Biochemist: The target is acylphosphatase from a Candidatus Woesearchaeota archaeon: MKTEKTVKILVKGKVQGVFFRANVRKKALELGLVGYAKNLENGDVEVVAQGGGAAILALEDFIRSSPGASAVEEMSRMEHAGAFSSFDAY

The starting binder is a nanobody, numbered sequentially along its chain: QVQLVETGGGLVQPGGSLRLSCTASGFTLRGNVLTWYRQAPGKQRELVAVIGYDPSRKNYTDSVRGRFTISRDNTKNMVYLQMNSLKPEDTAVYYCNVVTSSSWGQGTQVTVSS

Structure prediction before any mutation:
């Protein structure tokens, strides 16, 4: 049985205006994930990722590395649901 | 100069084993999350395994779980992929990478054929 997971990751820190969503999208596509990265009004980024557990773990670790000019201060993860066909940035 | 070089590929019969190695030069693997990917002819490159800063933080794609083991040796600046019970569908070029990189090396060819 194929195991597919959906997670929501709330990312706090210097994560808007630093190409964070674009870097997350590029890595997620490389990992074969679908979902999105979305700027929230409070300055956080919401990342929803759907796919295999190894790919999700790799994306989480990528985010934790503060890609590009970002400075990730906190991440929180929860199980999530949804249907996605691509990985988008908003 | 930063490089990751994959070695250990070869031709093996179904049910056989191979151990792939990845050597980093120009930087230290300590503090990096490491991945193995593979690409079969005509297919997209796919993630095979990941290992975190903490070696216990490992995961695998479903098709290799129980057969492949990723490990790391930070003192030798190396990451490994032990591949057991190999099947023809494991035939691919295998690449290692750090999770933060989208640049790929030459890879190492694994061919599983009777």
């Amino acid at each position: 049985m194929k195991t597919e997971k959906t997670v929501k990751i709330l990312v706090k820190g210097k994560v808007q205006g630093v190409f964070f969503r674009a870097n997350v999208r590029k890595k997620a596509l490389e990992l074969g994930l679908v979902g999105y990265a979305k700027n929230l009004e409070n300055g956080d980024v919401e990342v929803v990722a759907q796919g295999g557990g190894a790919a999700i773990l790799a994306l989480e670790d990528f985010i934790r590395s503060s890609p590009g000019a970002s400075a990730v201060e906190e991440m929180s993860r929860m199980e999530h649901a949804g249907a996605f066909s691509s990985f988008d940035a908003y | 100069q930063v490089q990751l070089v994959e070695t250990g590929g070869g031709l093996v019969q179904p049910g056989g084993s191979l151990r792939l190695s990845c050597t980093a030069s120009g930087f230290t693997l300590r503090g990096n999350v490491l991945t193995w990917y593979r690409q079969a002819p005509g297919k997209q490159r796919e993630l095979v395994a990941v290992i975190g800063y903490d070696p216990s933080r490992k995961n695998y794609t479903d098709s290799v779980r129980g057969r492949f083991t990723i490990s790391r040796d930070n003192t030798k600046n190396m990451v490994y992929l032990q591949m057991n019970s190999l099947k023809p569908e494991d035939t691919a070029v295998y690449y290692c990478n750090v999770v933060t990189s989208s640049s790929w090396g030459q890879g190492t060819q694994v061919t599983v054929s009777s």

How does it sit?

Structural biologist: Its three CDR loops and neighbouring framework lie against target helices. CDR2 covers target Ala54, Leu57 and Ala58 and reaches Asp61, while CDR3 meets target Lys27, Glu30 and Phe62. All structures and outcomes here are computed, so experiments might disagree.

Biochemist: Is lysine in place of the binder's Arg57 likely to harm binding?

Structural biologist: Yes, severely, by prediction. This CDR2 arginine rests on target Leu57 and forms salt bridges with target Glu60 and Asp61. Lysine keeps the charge but yields no reliable pose, suggesting that arginine's reach or broad tip matters.

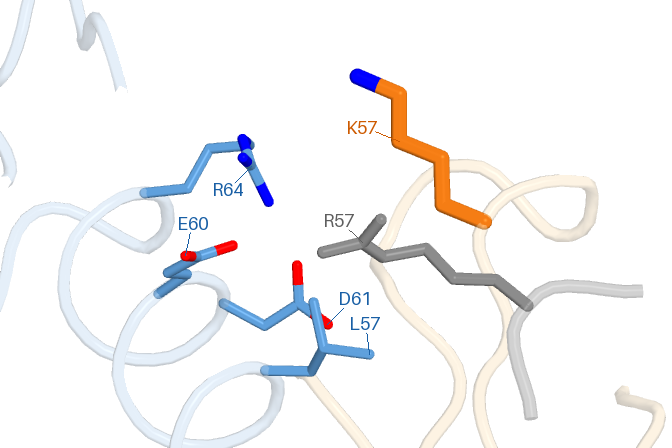
Lysine (orange) in place of Arg57 (gray), with target Leu57, Glu60, Asp61 and Arg64 (blue). Only one of the repeated predictions is pictured each time, with dashes for its possible hydrogen bonds; only those that persist from model to model count as bonds in the text.

Biochemist: Does binding survive leucine in place of Val99?

Structural biologist: Yes, predicted binding is about unchanged, so valine stays. Both hydrogen-bond to target Lys27 through the backbone and touch target Ala58 and Phe62. Leucine also reaches target Asp61, but binder Val50 loses its packing, perhaps cancelling the gain.

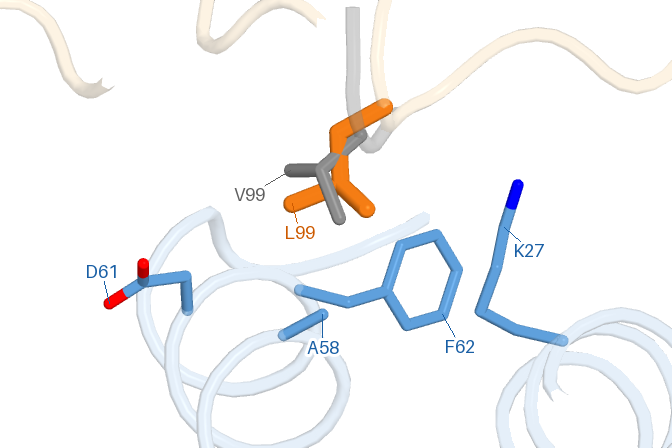
Leucine in place of Val99, with target Lys27, Ala58, Asp61 and Phe62.

Biochemist: Alanine in place of Tyr53: keep or toss?

Structural biologist: Keep; predicted binding improves, and this mutant becomes the working design. Neither side chain at this CDR2 position touches the target consistently, so contacts don't explain the gain.

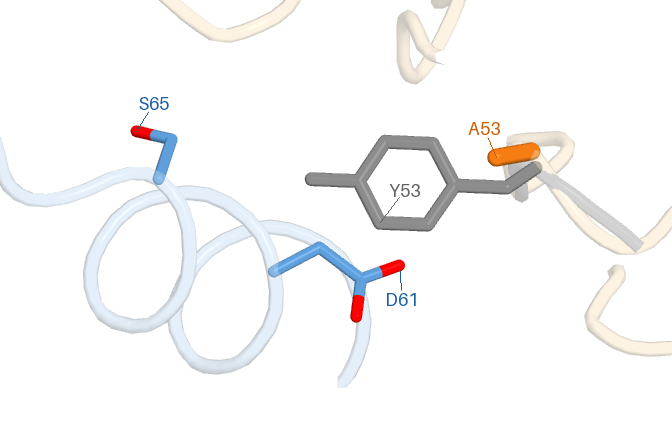
Alanine in place of Tyr53, with target Asp61 and Ser65.

Biochemist: Is histidine in place of Asn32 likely to hurt?

Structural biologist: No, it is predicted to be neutral, and asparagine stays. This CDR1 position makes no lasting target contact with either residue.

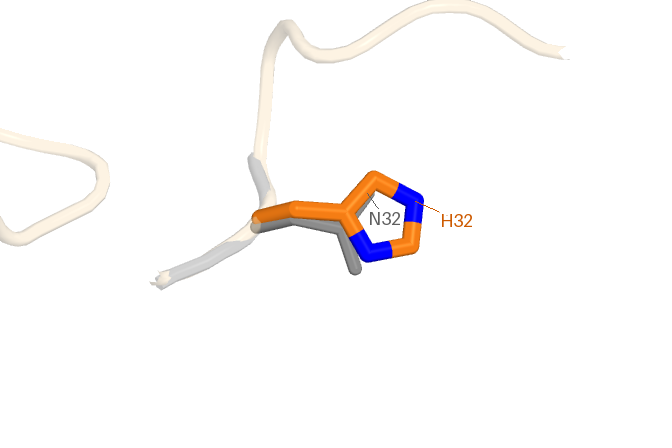
Histidine in place of Asn32.

Biochemist: Does binding survive phenylalanine in place of Arg57?

Structural biologist: No, it is predicted to weaken greatly, and no dependable pose emerges. The ring cannot form arginine's salt bridges. Given the lysine result, neither bulk nor charge alone seems sufficient.

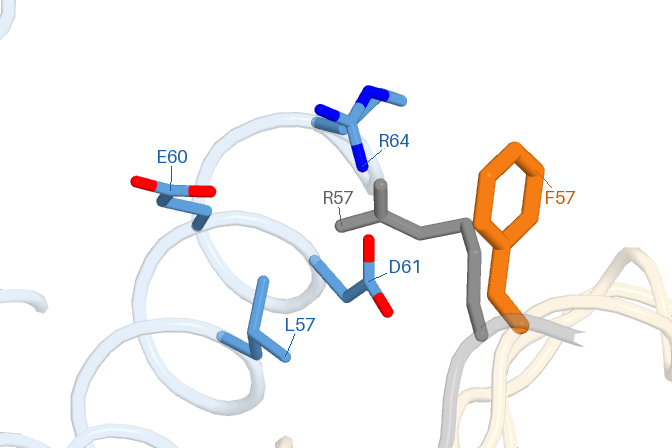
Phenylalanine in place of Arg57, with target Leu57, Glu60, Asp61 and Arg64.

Biochemist: Phenylalanine in place of Ser102: keep or toss?

Structural biologist: Keep; modelled binding improves, and it joins the working design. CDR3 trades a hydrogen bond to target Glu30 for packing against target Lys26, Lys27 and Phe62. Lysine's hydrocarbon stem is a good surface for a ring, and covering this patch probably outweighs the lost bond.

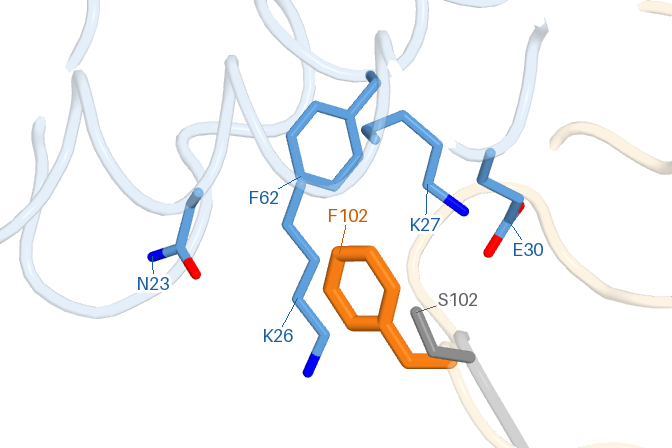
Phenylalanine in place of Ser102, with target Lys26, Lys27, Glu30 and Phe62.

Biochemist: Is glycine in place of Ser101 likely to be harmful?

Structural biologist: Yes, the predicted loss is large. The backbone hydrogen bond to target Lys27 persists, but binder Tyr37 loses its bond to target Glu30, and binder Arg57 leaves target Leu57. Glycine's flexibility may loosen CDR3 and shift the whole fit.

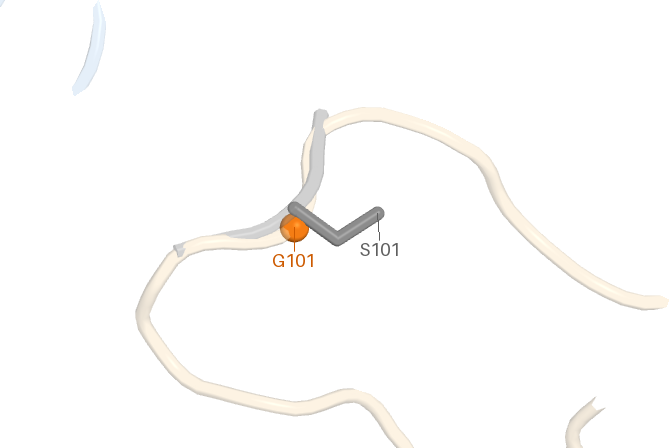
Glycine in place of Ser101.

Biochemist: Does binding withstand leucine in place of Val50?

Structural biologist: Yes, it is predicted to hold level, so valine stays. Leucine keeps target Ala54 and Ala58 but loses target Leu57, which binder Asn59 picks up. Binder Arg57 also lets go of target Leu57 and Glu60. The extra bulk seems to be accommodated by rearrangement.

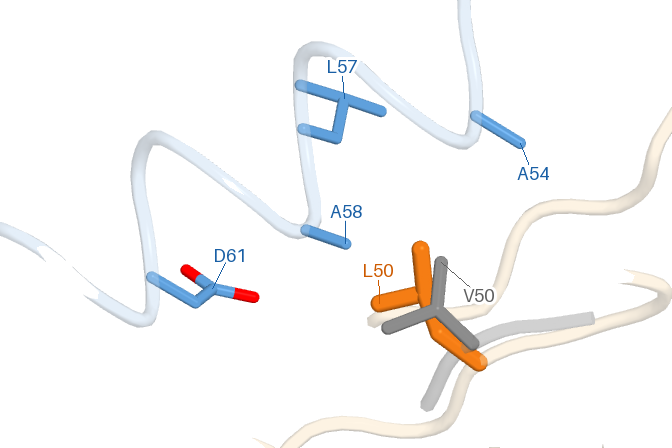
Leucine in place of Val50, with target Ala54, Leu57, Ala58 and Asp61.

Biochemist: Glutamine in place of Val50: keep or toss?

Structural biologist: Toss; predicted binding is far worse, with no convincing placement. Valine covers nonpolar target Ala54, Leu57 and Ala58. Since leucine is tolerated, burying a polar amide is a likelier problem than size.

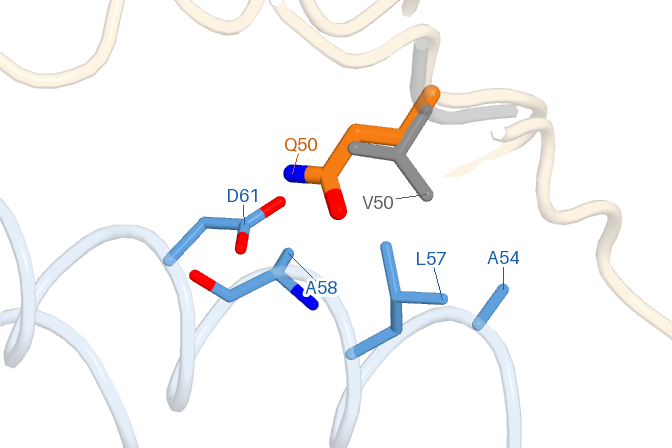
Glutamine in place of Val50, laid onto the earlier pose, with target Ala54, Leu57, Ala58 and Asp61.

Biochemist: Is aspartate in place of Asn59 likely to hurt?

Structural biologist: No, it is predicted to help, and it enters the working design. It touches target Ala54 as asparagine does and adds a hydrogen bond to that residue's backbone. This is near a helix's start, where exposed backbone amides often welcome a negative charge.

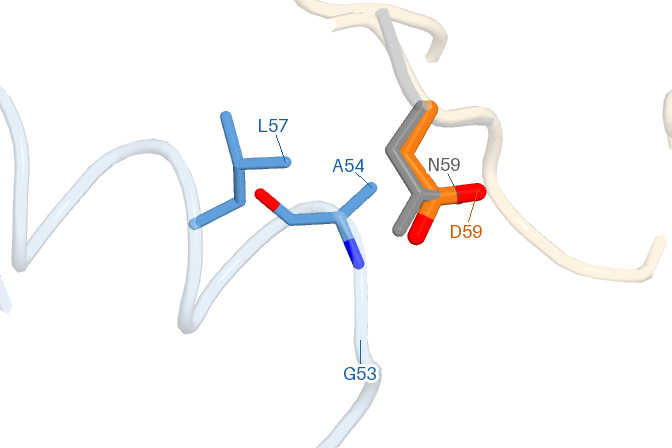
Aspartate in place of Asn59, with target Gly53, Ala54 and Leu57.

Biochemist: On this background, does binding survive glycine in place of Ser101?

Structural biologist: No, computed binding again falls steeply. Now the backbone bond to target Lys27 disappears, and binder Arg57 loses packing against target Leu57 and Asp61. That again suggests serine helps hold the loop's shape.

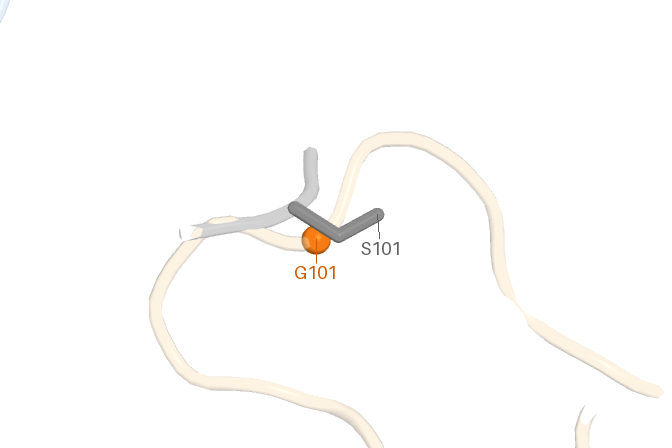
Glycine in place of Ser101.

Biochemist: Phenylalanine in place of Lys58: keep or toss?

Structural biologist: Either; predicted binding hardly moves, and lysine stays. Both only graze target Leu57, so the ring apparently finds little to cover.

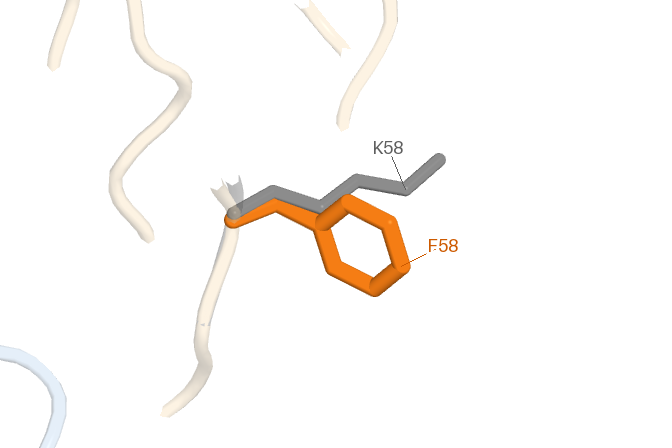
Phenylalanine in place of Lys58.

Biochemist: Are glutamate in place of Asp59 and serine in place of Thr100 likely to be harmful together?

Structural biologist: Yes, predicted binding worsens. Glutamate still touches target Ala54 but loses the backbone bond, perhaps through its extra length. Serine, like threonine, merely brushes target Phe62 and Ser65. Packing against target Asp61 passes from binder Arg57 to Val99. Neither replacement can be blamed alone.

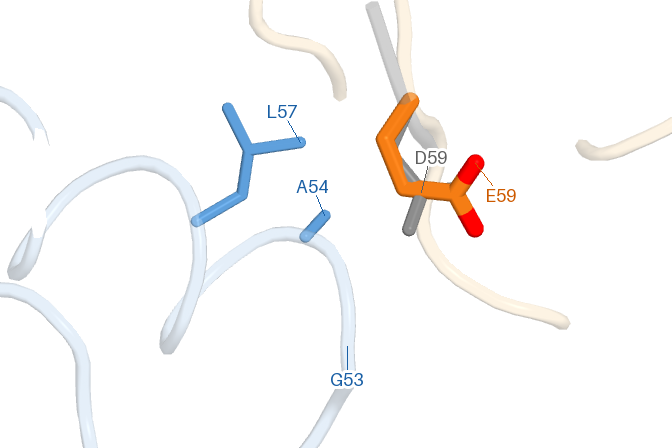
Glutamate in place of Asp59, with target Gly53, Ala54 and Leu57.

Biochemist: Does binding survive glycine in place of Val99 with isoleucine in place of Phe102?

Structural biologist: No, it is expected to weaken sharply. Glycine gives up valine's packing and backbone bond, while isoleucine fails to hold the ring's patch. Binder Thr100 settles against target Phe62, but binder Ser101 loses its bond to target Lys27. Much of CDR3's grip is gone, and either replacement could be responsible.

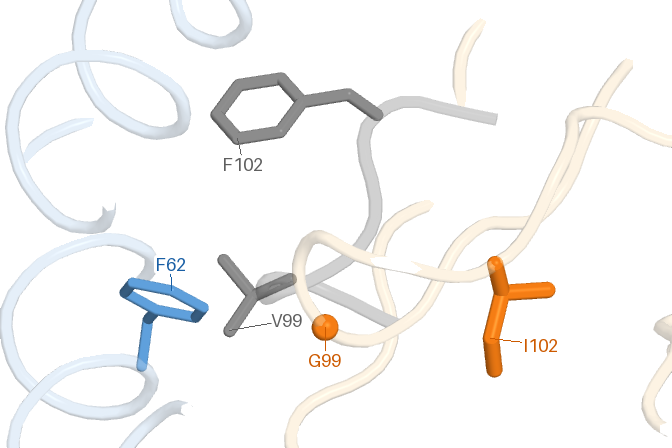
Glycine in place of Val99 and isoleucine in place of Phe102, with target Phe62 and the old binder laid onto the new pose.

Biochemist: Leucine in place of both Asp59 and Val99: keep or toss?

Structural biologist: Toss; predicted binding is much worse, without a trustworthy pose. Leucine at 99 is neutral in the starting design, so suspicion falls on 59, where leucine cannot supply aspartate's hydrogen bond. The combination could also be at fault.

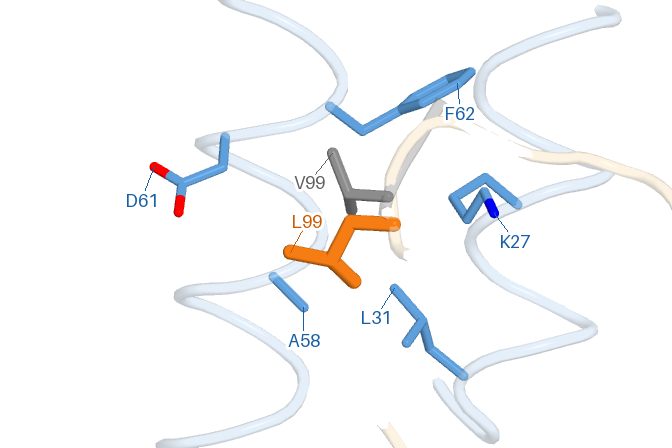
Leucine in place of Val99, with target Lys27, Leu31, Ala58, Asp61 and Phe62.

Biochemist: Are alanine in place of Gly52 and tyrosine in place of Asp59 likely to hurt?

Structural biologist: Yes, modelled binding declines. Alanine loses glycine's faint touch on target Asp61. Tyrosine lies against target Ala54 and Leu57 without the backbone bond, and binder Val50 loses its packing. Added bulk at either position may lift CDR2 away.

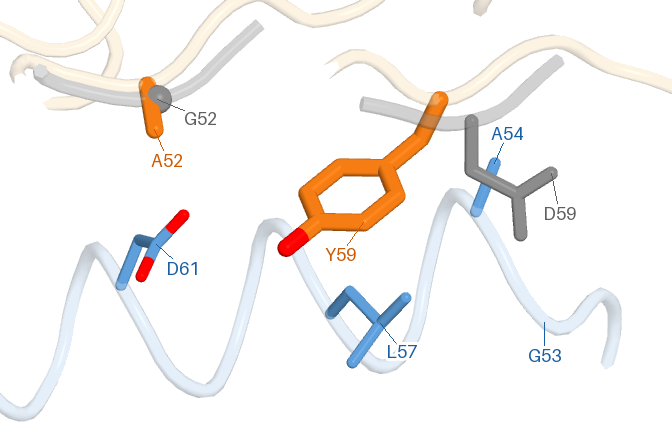
Tyrosine in place of Asp59 and alanine in place of Gly52, with target Gly53, Ala54, Leu57 and Asp61.

Biochemist: Does binding survive isoleucine in place of Phe102 alone?

Structural biologist: No, the predicted drop is large even with Val99 present. Packing against target Lys26, Lys27 and Phe62 vanishes here, and binder Trp104 leaves target Glu30. Binder Ser101 still bonds to target Lys27, though no longer through its backbone. A branched side chain apparently cannot substitute for the flat ring.

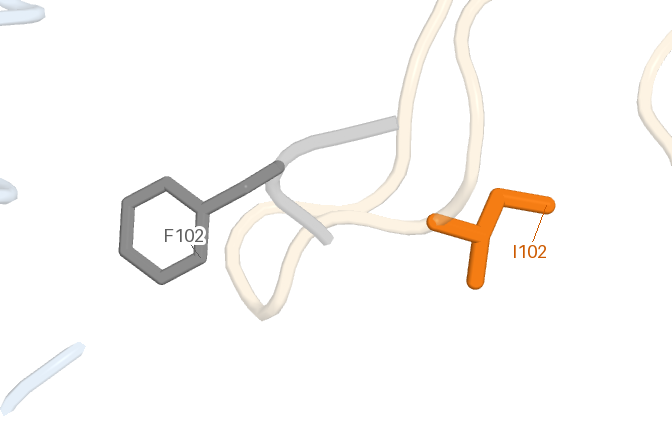
Isoleucine in place of Phe102, with the old binder laid onto the new pose.

Biochemist: Serine back in place of Phe102: keep or toss?

Structural biologist: Toss; predicted binding worsens, though less than with isoleucine. The ring's packing goes, but the hydrogen bond to target Glu30 returns, which may soften the loss.

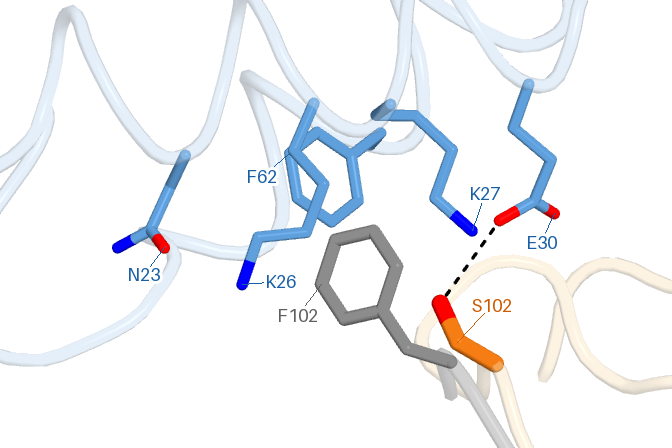
Serine in place of Phe102, with target Lys26, Lys27, Glu30 and Phe62.

Biochemist: Are threonine in place of Val33 and asparagine in place of Asp59 likely to be harmful?

Structural biologist: No, predicted binding improves, and both enter the working design. In CDR1, threonine keeps valine's packing against target Asp61 and adds a hydrogen bond to it. Asparagine touches target Gly53 and Ala54 without the backbone bond, and binder Arg57 loses its bridge to target Glu60 and its packing against target Asp61. Only Thr33 separates this mutant from the working design before Asp59, so threonine appears to supply the gain.

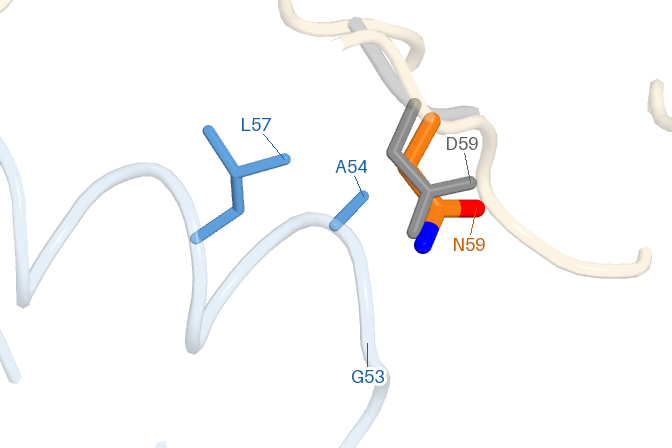
Asparagine in place of Asp59, with target Gly53, Ala54 and Leu57.

Biochemist: Which design is best overall?

Structural biologist: That one, carrying Thr33, Ala53 and Phe102. Its interface is confidently modelled, and its predicted binding is far better than the start's: QVQLVETGGGLVQPGGSLRLSCTASGFTLRGNTLTWYRQAPGKQRELVAVIGADPSRKNYTDSVRGRFTISRDNTKNMVYLQMNSLKPEDTAVYYCNVVTSFSWGQGTQVTVSS

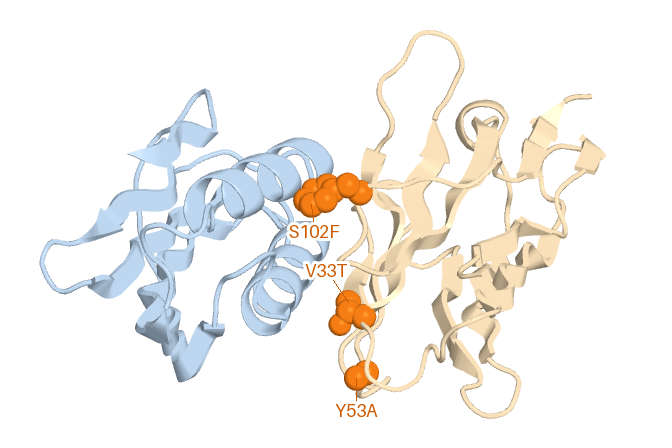
The final complex, with the target pale blue, the binder pale orange and side chains that differ from the start as orange spheres.

Biochemist: What does this target want from a binder?

Structural biologist: The predictions favor polar partners for target Asp61: arginine at binder position 57 and threonine at 33. They favor an aliphatic residue at 50 over target Ala54 and Ala58, and phenylalanine at 102 against target Lys26, Lys27 and Phe62. Valine or leucine at 99 and serine at 101 hold the CDR3 backbone against target Lys27. Position 59 suits a short polar residue, with aspartate ahead of asparagine when compared directly, and alanine beats tyrosine at 53 for unclear reasons.

They argue against lysine or phenylalanine at 57, glutamine at 50, glycine at 101 and isoleucine at 102. Glycine at 99 and longer or nonpolar residues at 59 also look risky, though that evidence comes only from paired replacements.